# Mutating an antibody Fv against a bacterial galectin

The target is a bacterial galectin, or possibly one domain of it: MTTDINEPIKVKLIVGKGSIKIISLFWNNRVIPVESITYRWTTKKGIYPLFHFAVLSNGSVIEIHFNPVYLQWELDRIHMDG

The starting Fv, with its heavy (H:) and light (L:) chains each numbered sequentially, is: VH: DVKLVESGGGLVKLGGSLKLSCAASGFTFSHQFMSWVRQTPEKRLELVATISTSGETLYHPDTMKGRFTISRDNAKNTLYLQMSSLKSEDTALYYCARFGSPDGEDDDYWGQGTTLTVSS VL: DVVMTQTPLSLPVSLGDPASISCRSSQSLLDFFFDTELHWYLQKPGQSPKLLIYKVSNRVSGVPDKFSGSGSGTDFTLKISRVEAEDQGVYFCSQHYDGAITFGGGTKLEIK

Here is the predicted structure of the unmutated complex.
């Protein structure tokens, strides 16, 4: 089952040399722990990139993206399928 | 052990249709994005399509747009490629693949491939 | 849309000699978050491609240290310090930038 969310969120992360670790998402006053990044891709919005991540959390795959121009994270959708 | 097994290849006439399957085991299929990659007789490798866990298509090359459809059945751990309006240049060995995670995994997984031959 | 140009296409090498394979991308492969997603594969006869080097210079576990990768931006190189018979096959570079994966045309390495 896939649910489109399309809402701004906060993301707790660690950025180091050539890597990013996504620790948790903050959405609807809840902390959603992230187990891993399972895939990433980039799309374009006008002239700038959007950086997309699929992350695993408690049996769900959550798609988020980062807009580097506005320093904004959004939760795009949640897929729960066993 | 991760295992990807393609099937459904064969000989098809120009303009024909064929559906390929890939059976996956050894990992949680529903958590992984999946891809089809083909290798031409000249040994060139080409990404055919990539599909998200929810069934969204992330990539179509322009040359295959509208003719090929990637899909998945997470309950059956199976990836599909529906091909139509086949052309001679579609003759290739078709691989099912799971590319490594950006989060530190250094392994790809590829099947052995299934051969499509398009004859006139 | 990123074109990977690989040279040479054919590389005959004497046993024990070094080998070098070049890969050039049509645009920079610098990534905002990750090390450059430039990878090298070896395909031996009758097998699927196997990942050899990931993210320019990192060897996959079990790959001998005679294999080394280098480069940045648009220009990348795979080197083999001493070629053995088991190193024969077709080498491919690939990139995973912008969500699309594209491959070089391949380099057939063989002992002459």
């Amino acid at each position: 089952m896939t649910t489109d969310i399309n809402e701004p969120i906060k993301v707790k992360l660690i950025v180091g040399k050539g890597s990013i670790k996504i620790i948790s998402l903050f959405w609807n006053n809840r902390v959603i722990p992230v187990e891993s990044i399972t895939y990433r891709w980039t799309t374009k919005k006008g002239i700038y990139p959007l950086f997309h991540f699929a992350v695993l959390s408690n049996g769900s795959v959550i798609e988020i993206h980062f807009n580097p121009v506005y320093l904004q994270w959004e939760l795009d959708r949640i897929h729960m399928d066993g | 052990d991760v295992k990807l097994v393609e099937s459904g290849g064969g000989l098809v006439k120009l303009g024909g249709s064929l559906k390929l399957s890939c059976a996956a085991s050894g990992f949680t299929f529903s958590h992984q994005f999946m891809s089809w990659v083909r290798q031409t007789p000249e040994k060139r490798l080409e990404l055919v399509a990539t599909i998200s866990t929810s069934g969204e298509t992330l990539y179509h090359p322009d040359t295959m747009k509208g003719r090929f459809t990637i899909s998945r059945d997470n309950a059956k751990n199976t990836l599909y490629l529906q091909m139509s309006s086949l052309k001679s240049e579609d003759t290739a060995l078709y691989y099912c693949a799971r590319f490594g995670s950006p989060d530190g995994e250094d392994d790809d997984y590829w099947g052995q491939g299934t051969t499509l031959t398009v004859s006139s | 849309d990123v074109v990977m140009t690989q040279t040479p296409l054919s590389l005959p090498v004497s046993l024990g000699d070094p080998a070098s394979i070049s890969c050039r991308s049509s645009q920079s492969l610098l990534d905002f978050f990750f090390d450059t997603e430039l990878h090298w594969y070896l395909q031996k006869p009758g097998q699927s491609p196997k990942l050899l080097i990931y993210k320019v210079s990192n060897r996959v576990s079990g790959v001998p240290d005679k294999f080394s990768g280098s480069g940045s931006g648009t220009d990348f190189t795979l080197k083999i310090s001493r070629v053995e018979a088991e190193d024969q096959g077709v080498y491919f570079c690939s990139q995973h930038y912008d969500g699309a994966i594209t491959f070089g045309g391949g380099t057939k390495l063989e002992i002459k």

All structures and binding effects described here are computed predictions, and however reasonable they seem, none has been measured.

## CDR-H2 and the surface around H79

The first mutant, H:S54N, alters a serine that rests against T2 and H79 of the target, whose residues carry no prefix. Relative to the starting design, which is the initial baseline, it is predicted to be deleterious. Asparagine keeps the same partners, so the contacts do not explain the loss.

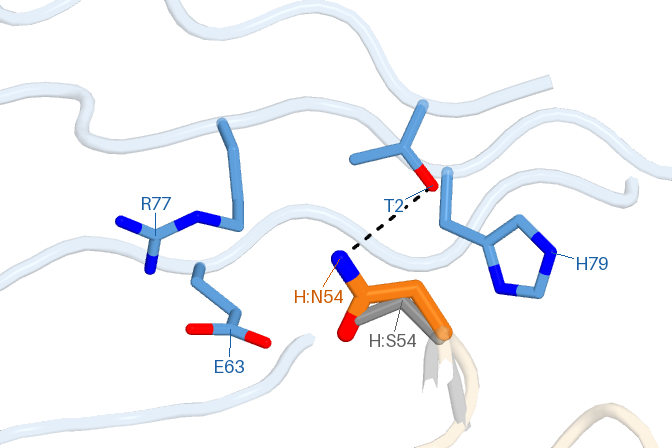
H:S54N beside T2, E63, R77 and H79, with the old side chain in gray, the new one in orange and target residues in blue. In every panel, a dashed line is a polar contact in that particular model; the text follows the consensus of the predictions, so the two can differ.

H:S52Y replaces a serine that only grazes E63. The mutation is predicted to be strongly deleterious. Tyrosine reaches V61 and H79 and hydrogen-bonds to E63, but the pose shifts, separating H:F33 from W41 and H:T50 from Y39. The rigid ring probably fits only by displacing its neighbors.

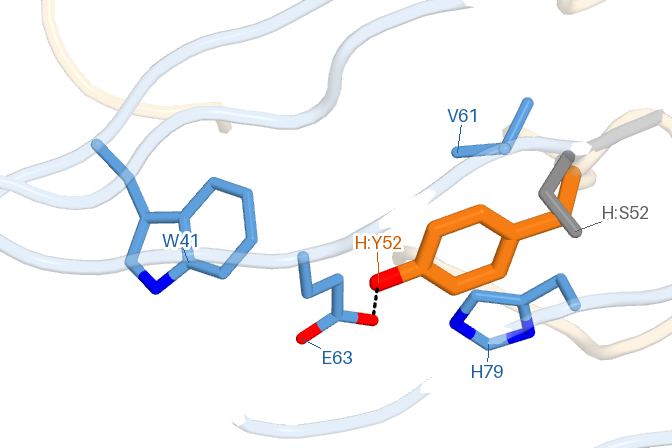
H:S52Y near W41, V61, E63 and H79, with the old binder overlaid on the new pose.

In H:T53I/L:F32Y, the threonine lies against V61 and hydrogen-bonds to H79, while the CDR-L1 phenylalanine touches F51, F66 and P68. A strongly deleterious effect is predicted. Isoleucine keeps its neighbors but not the hydrogen bonds, tyrosine finds no stable partner, and H:E56 loses its salt bridge to R77. Either mutation could be responsible.

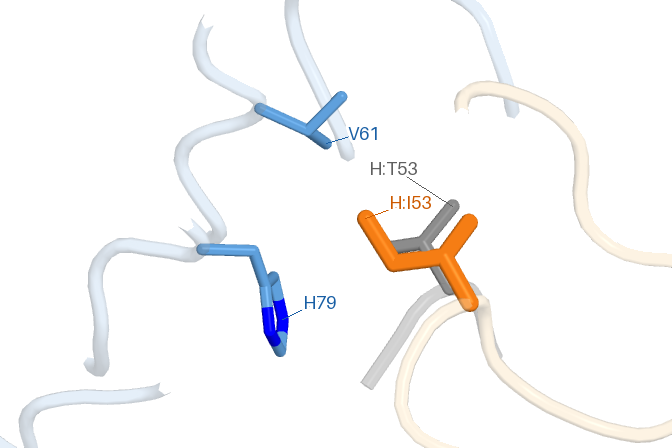
H:T53I with V61 and H79.

## The loops around R40

H:D103E/L:H96S changes a CDR-H3 aspartate that touches I37 and hydrogen-bonds to its backbone, together with a CDR-L3 histidine at the fringe of R40. The pair is predicted to be beneficial and becomes the baseline. Glutamate preserves the hydrogen bond and also reaches S36, while serine makes no lasting contact. L:D98 gains a backbone hydrogen bond to T42, although L:E37 loses its salt bridge to R40. Glutamate's longer reach may help, but its share cannot be separated.

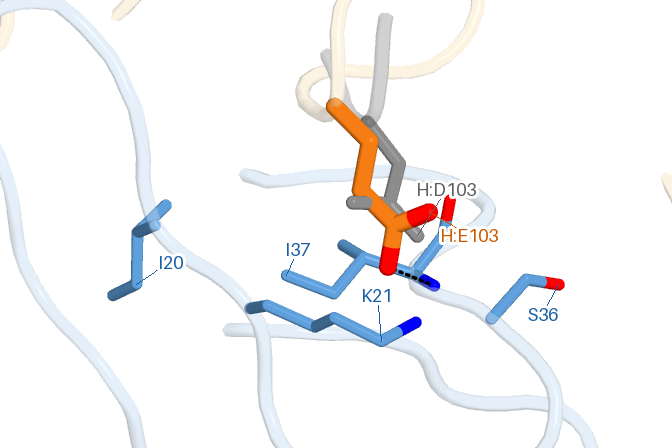
H:D103E among I20, K21, S36 and I37.

L:D31T removes an aspartate that forms a salt bridge with R40. This mutation is predicted to be beneficial, and it is carried forward. Threonine merely brushes R40, but L:E37 recovers its bridge, even as L:K55 approaches the like-charged arginine and the L:D98 hydrogen bond disappears. The acids of CDR-L1 may have been crowding one another, so that removing one lets the rest pair more effectively.

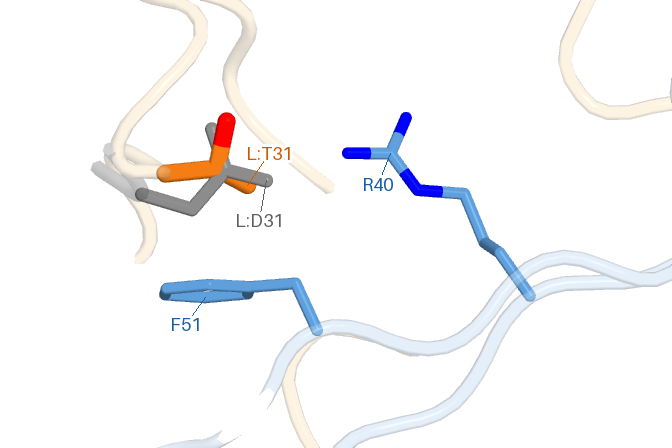
L:D31T beside R40 and F51.

Next, H:D107P/L:D35G replaces an aspartate with no persistent target contact and another that now touches G18 and bridges to R40. The prediction is deleterious. Neither new residue engages the target, and L:F33 leaves V15, although H:E103 acquires a bridge to R40. Losing the L:D35 contacts is a plausible cause, but proline and glycine could also alter the shapes of their loops.

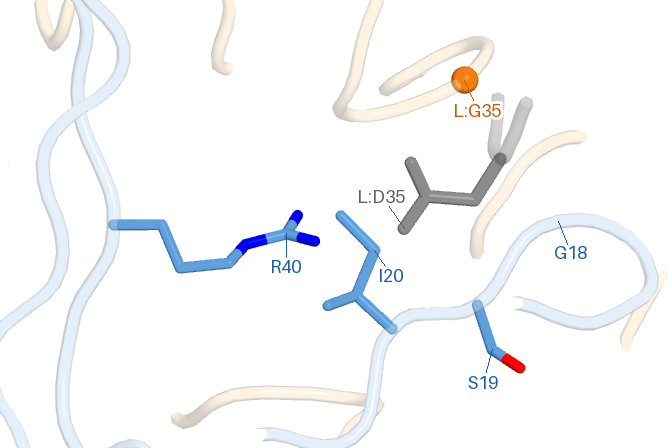
L:D35G with G18, S19, I20 and R40.

## The hydrophobic patches at F51 and Y39

H:T53N/L:F33L pairs a change at the threonine bonded to H79 with one at a phenylalanine nestled among V15, I20, F51, F53, F66 and W73. This mutant is predicted to be strongly deleterious. Asparagine retains only V61 and leucine only F66. L:F34 moves onto I20, F51 and F53, while L:D35 loses its bridge to R40. The cost may lie in this rearrangement of CDR-L1, rather than simply in the smaller side chain.

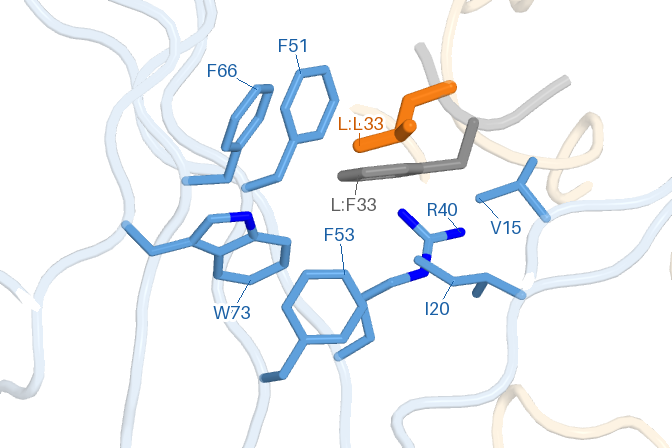
L:F33L amid V15, I20, R40, F51, F53, F66 and W73.

H:F33K/L:Y97L removes an aromatic ring from each chain. The phenylalanine, in CDR-H1, contacts Y39, W41 and A54, and the tyrosine touches F51 while its backbone hydrogen-bonds to T42. The effect is predicted to be strongly deleterious. Lysine keeps Y39 and bonds to the R40 backbone, leucine disengages, and H:T53 shifts from V61 and H79 to Y39. A charged side chain likely suits this aromatic patch poorly, though the lost tyrosine may contribute.

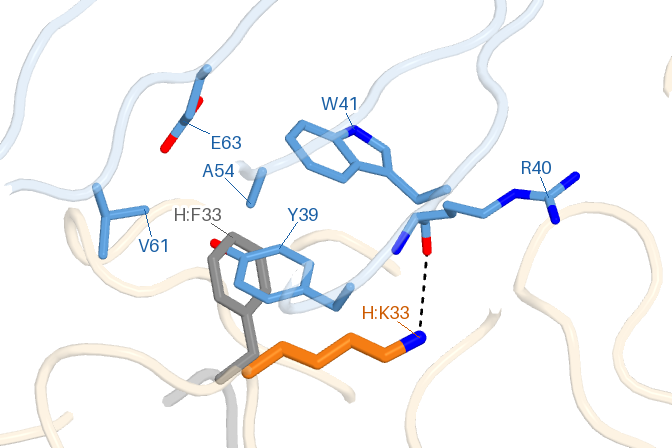
H:F33K near Y39, R40, W41, A54, V61 and E63.

In H:L58Y/L:D35N, the leucine sits against Y39 and W41, and the aspartate contacts G18 and R40. Together the mutations are predicted to be strongly deleterious. Tyrosine only skims W41. Asparagine stays on G18, with a hydrogen bond between their backbones, but cannot form the salt bridge, and L:F33 again leaves V15. Poorer packing and the missing charge are both credible explanations.

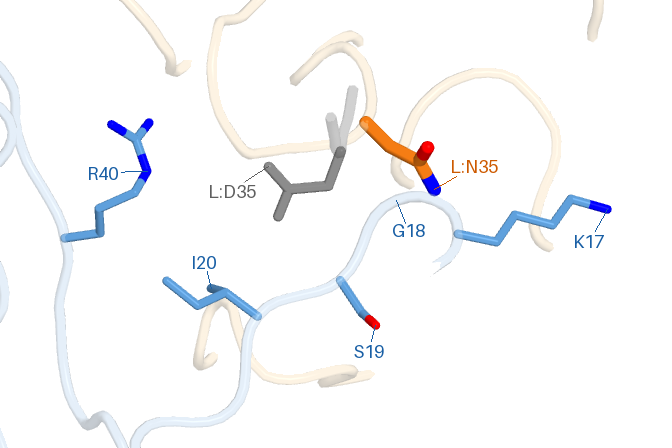
L:D35N alongside K17, G18, S19, I20 and R40.

## The heavy-chain loops from I37 to V61 and E63

H:S52M/H:E105D changes the serine at the edge of E63 and a glutamate with no stable target partner. The combination is predicted to be neutral, so the baseline stands. Methionine makes only glancing contact with W41, E63 and R77, and aspartate remains unengaged. A flexible, uncharged side chain apparently fits at H:52 without adding much.

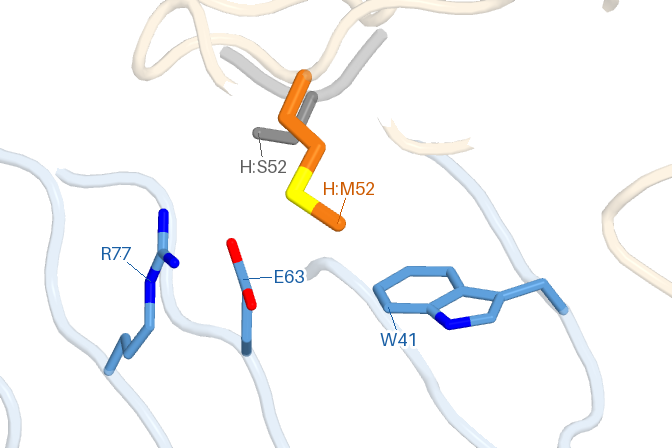
H:S52M with W41, E63 and R77.

H:F33R/H:E103M replaces the ring on Y39, W41 and A54, along with the glutamate beside S36 and I37. It is predicted to be strongly deleterious. The complex cannot be modelled reliably, so no new contacts can be assigned. The result is consistent with H:33 disfavoring positive charge, although neither basic residue is tested alone.

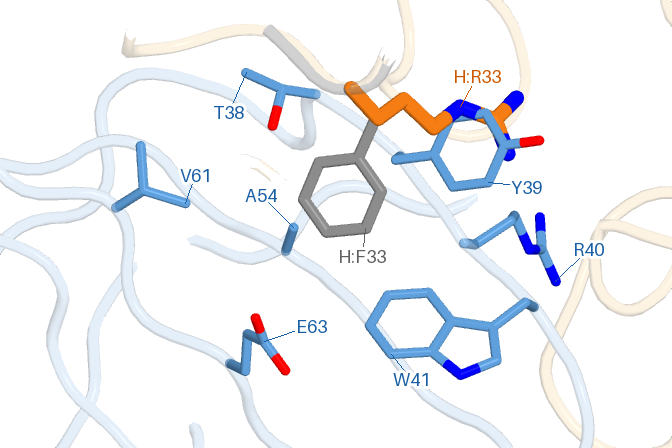
H:F33R overlaid on the earlier design's pose, with T38, Y39, R40, W41, A54, V61 and E63.

H:H31Y substitutes a histidine that touches L56, G59 and V61 and hydrogen-bonds to D81 and the G59 backbone. Here the predicted effect is neutral. Tyrosine covers the same surface without the hydrogen bonds, which suggests that ring packing matters more at this position than polar pairing.

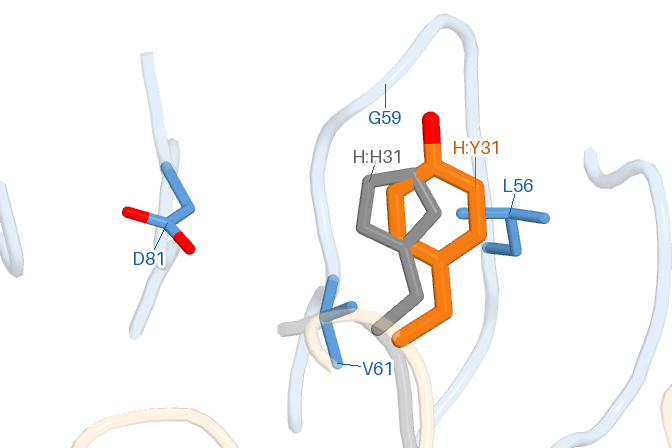
H:H31Y against L56, G59, V61 and D81.

H:S52K/H:P102Y revisits the serine near E63 and changes a CDR-H3 proline that contacts I37, Y39 and R40. This mutant is predicted to be beneficial and is adopted as the baseline. Lysine forms a salt bridge with E63 despite the nearby positive charge of R77, which loses its bridge to H:E56. Tyrosine has no lasting contact, but its loop rearranges: H:S101 meets I37, and H:E103 reaches I20 and hydrogen-bonds to its backbone. The new charge pair, the reshaped loop or both may account for the gain.

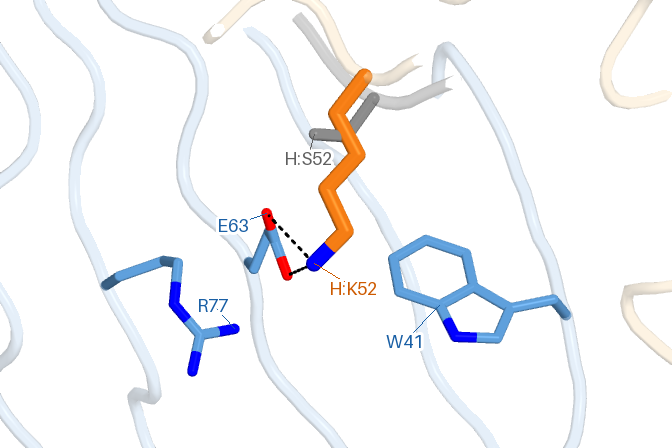
H:S52K beside W41, E63 and R77.

## CDR-L1 and its heavy-chain counterparts

H:K52R/L:F34G exchanges the lysine paired with E63 and removes a ring that by now only brushes V15 and G18. The changes are predicted to be neutral and are not retained. Arginine preserves the salt bridge, H:E56 pairs with R77 again, and glycine has no stable contact. Either flexible base seems to serve at H:52, and the L:F34 ring appears dispensable in this pose.

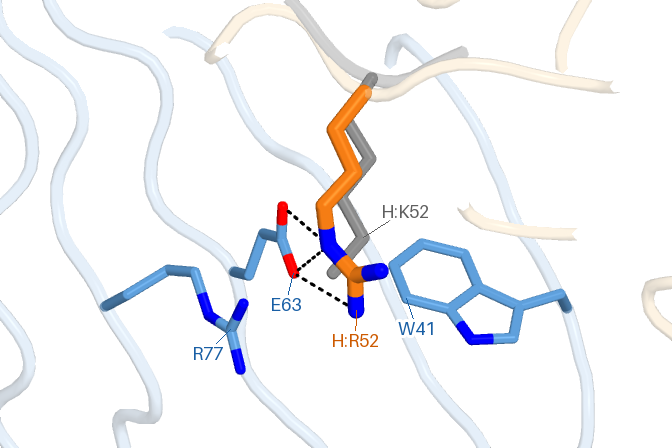
H:K52R with W41, E63 and R77.

L:F33V/L:E37D shortens both the phenylalanine in the hydrophobic patch around F53 and a glutamate bridged to R40. The predicted outcome is neutral. Aspartate keeps the bridge, but valine touches only F51, and L:F32 loses F51, F66 and P68. New contacts from H:S101 to Y39 and R40, and from H:E103 to I37, may compensate. The extensive packing of L:F33 is therefore not essential in every setting.

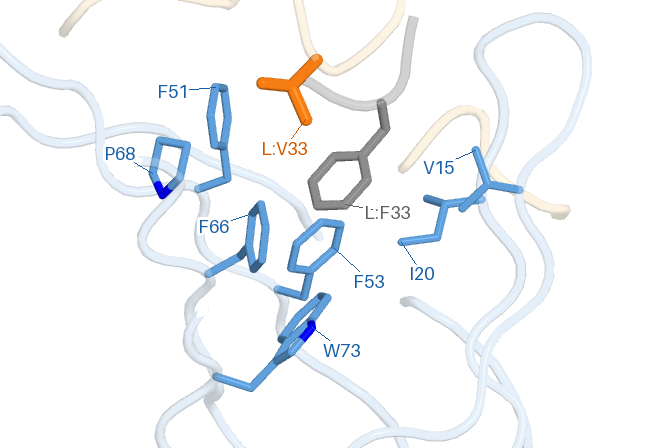
L:F33V among V15, I20, F51, F53, F66, P68 and W73.

L:F34L changes only the ring lying at the margin of V15 and G18. It too is predicted to be neutral. Leucine scarcely reaches G18, supporting the inference that this side chain contributes little to the baseline interface.

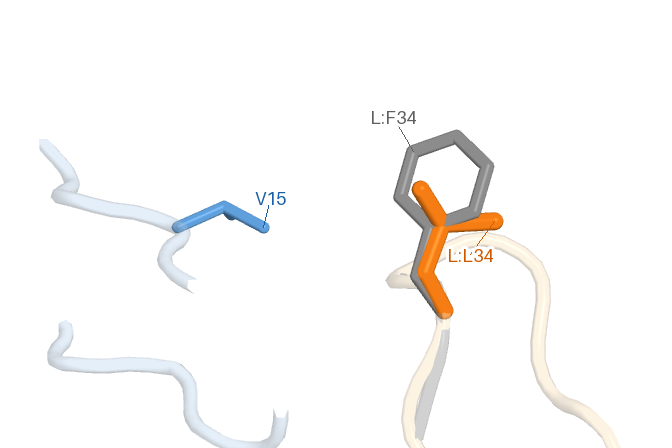
L:F34L near V15.

H:T53N, now on its own, replaces the threonine that contacts V61 and hydrogen-bonds to H79. The prediction is a neutral effect. Asparagine keeps V61 and gives up the bond, while H:H31 regains V61. The bond thus seems expendable, which points toward L:F33L as the source of the earlier paired loss, although the baseline has since changed.

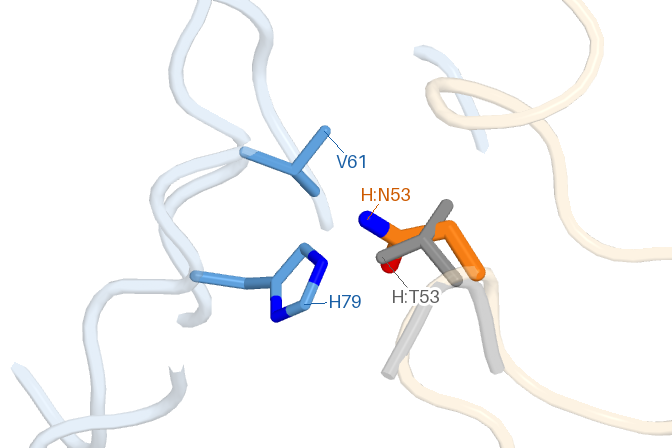
H:T53N beside V61 and H79.

H:H31W/L:I101M alters a histidine now resting only on L56 and a CDR-L3 isoleucine that grazes Y39. The pair is predicted to be neutral, leaving the baseline unchanged. Tryptophan extends to G59 and V61, H:S30 meets D81, and methionine makes no persistent contact. As with tyrosine, a larger ring at H:31 seems to fit without bringing an advantage.

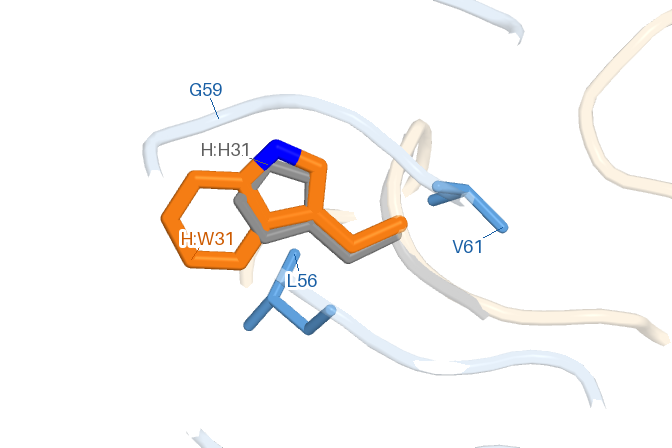
H:H31W against L56, G59 and V61.

## The resulting interface

The best design carries H:S52K/H:P102Y/H:D103E/L:D31T/L:H96S. Its interface is modelled with confidence, and it is predicted to bind much better than the starting Fv.

Its sequence is: VH: DVKLVESGGGLVKLGGSLKLSCAASGFTFSHQFMSWVRQTPEKRLELVATIKTSGETLYHPDTMKGRFTISRDNAKNTLYLQMSSLKSEDTALYYCARFGSYEGEDDDYWGQGTTLTVSS VL: DVVMTQTPLSLPVSLGDPASISCRSSQSLLTFFFDTELHWYLQKPGQSPKLLIYKVSNRVSGVPDKFSGSGSGTDFTLKISRVEAEDQGVYFCSQSYDGAITFGGGTKLEIK

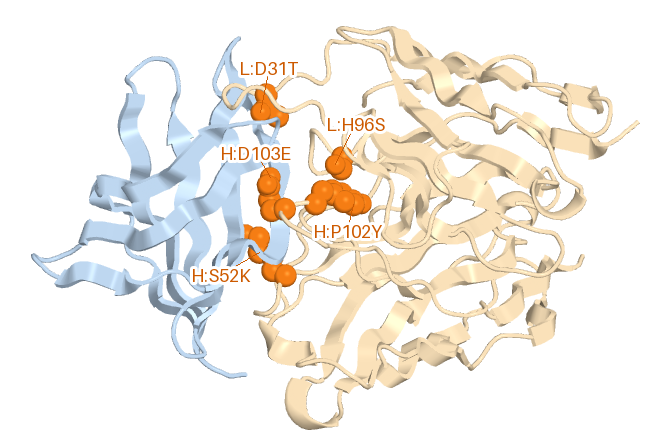
The whole final complex, with the target in pale blue, the binder in pale orange and side chains that differ from the start as orange spheres.

The predictions favor a binder that covers both hydrophobic patches. Y39 and W41 suit phenylalanine at H:33 and leucine at H:58. The patch around F51 and F66 is served by the rings of L:F32, L:F33 and L:Y97, the last also anchoring its backbone to T42. Much of this evidence comes from paired mutations, and valine at L:33 is tolerated in one such pair.

Between these patches, the models favor well-placed charges. R40 pairs with acids at L:35, L:37 and H:103, whereas L:31 does better as threonine than as aspartate. E63 suits a long, flexible base at H:52, and CDR-H3 adds hydrogen bonds to the exposed backbone of I20 and I37. H:31 accepts several rings, H:53 accepts threonine or asparagine, and L:34 is permissive.

The clearest changes to avoid are tyrosine at H:52 and asparagine at H:54, each predicted to be deleterious alone. Paired mutants also argue against a base at H:33, loss of the acid at L:35, leucine at L:33 or L:97, tyrosine at H:58 or L:32, and isoleucine at H:53. Added contacts appear worthwhile only when they leave the neighboring loops well seated.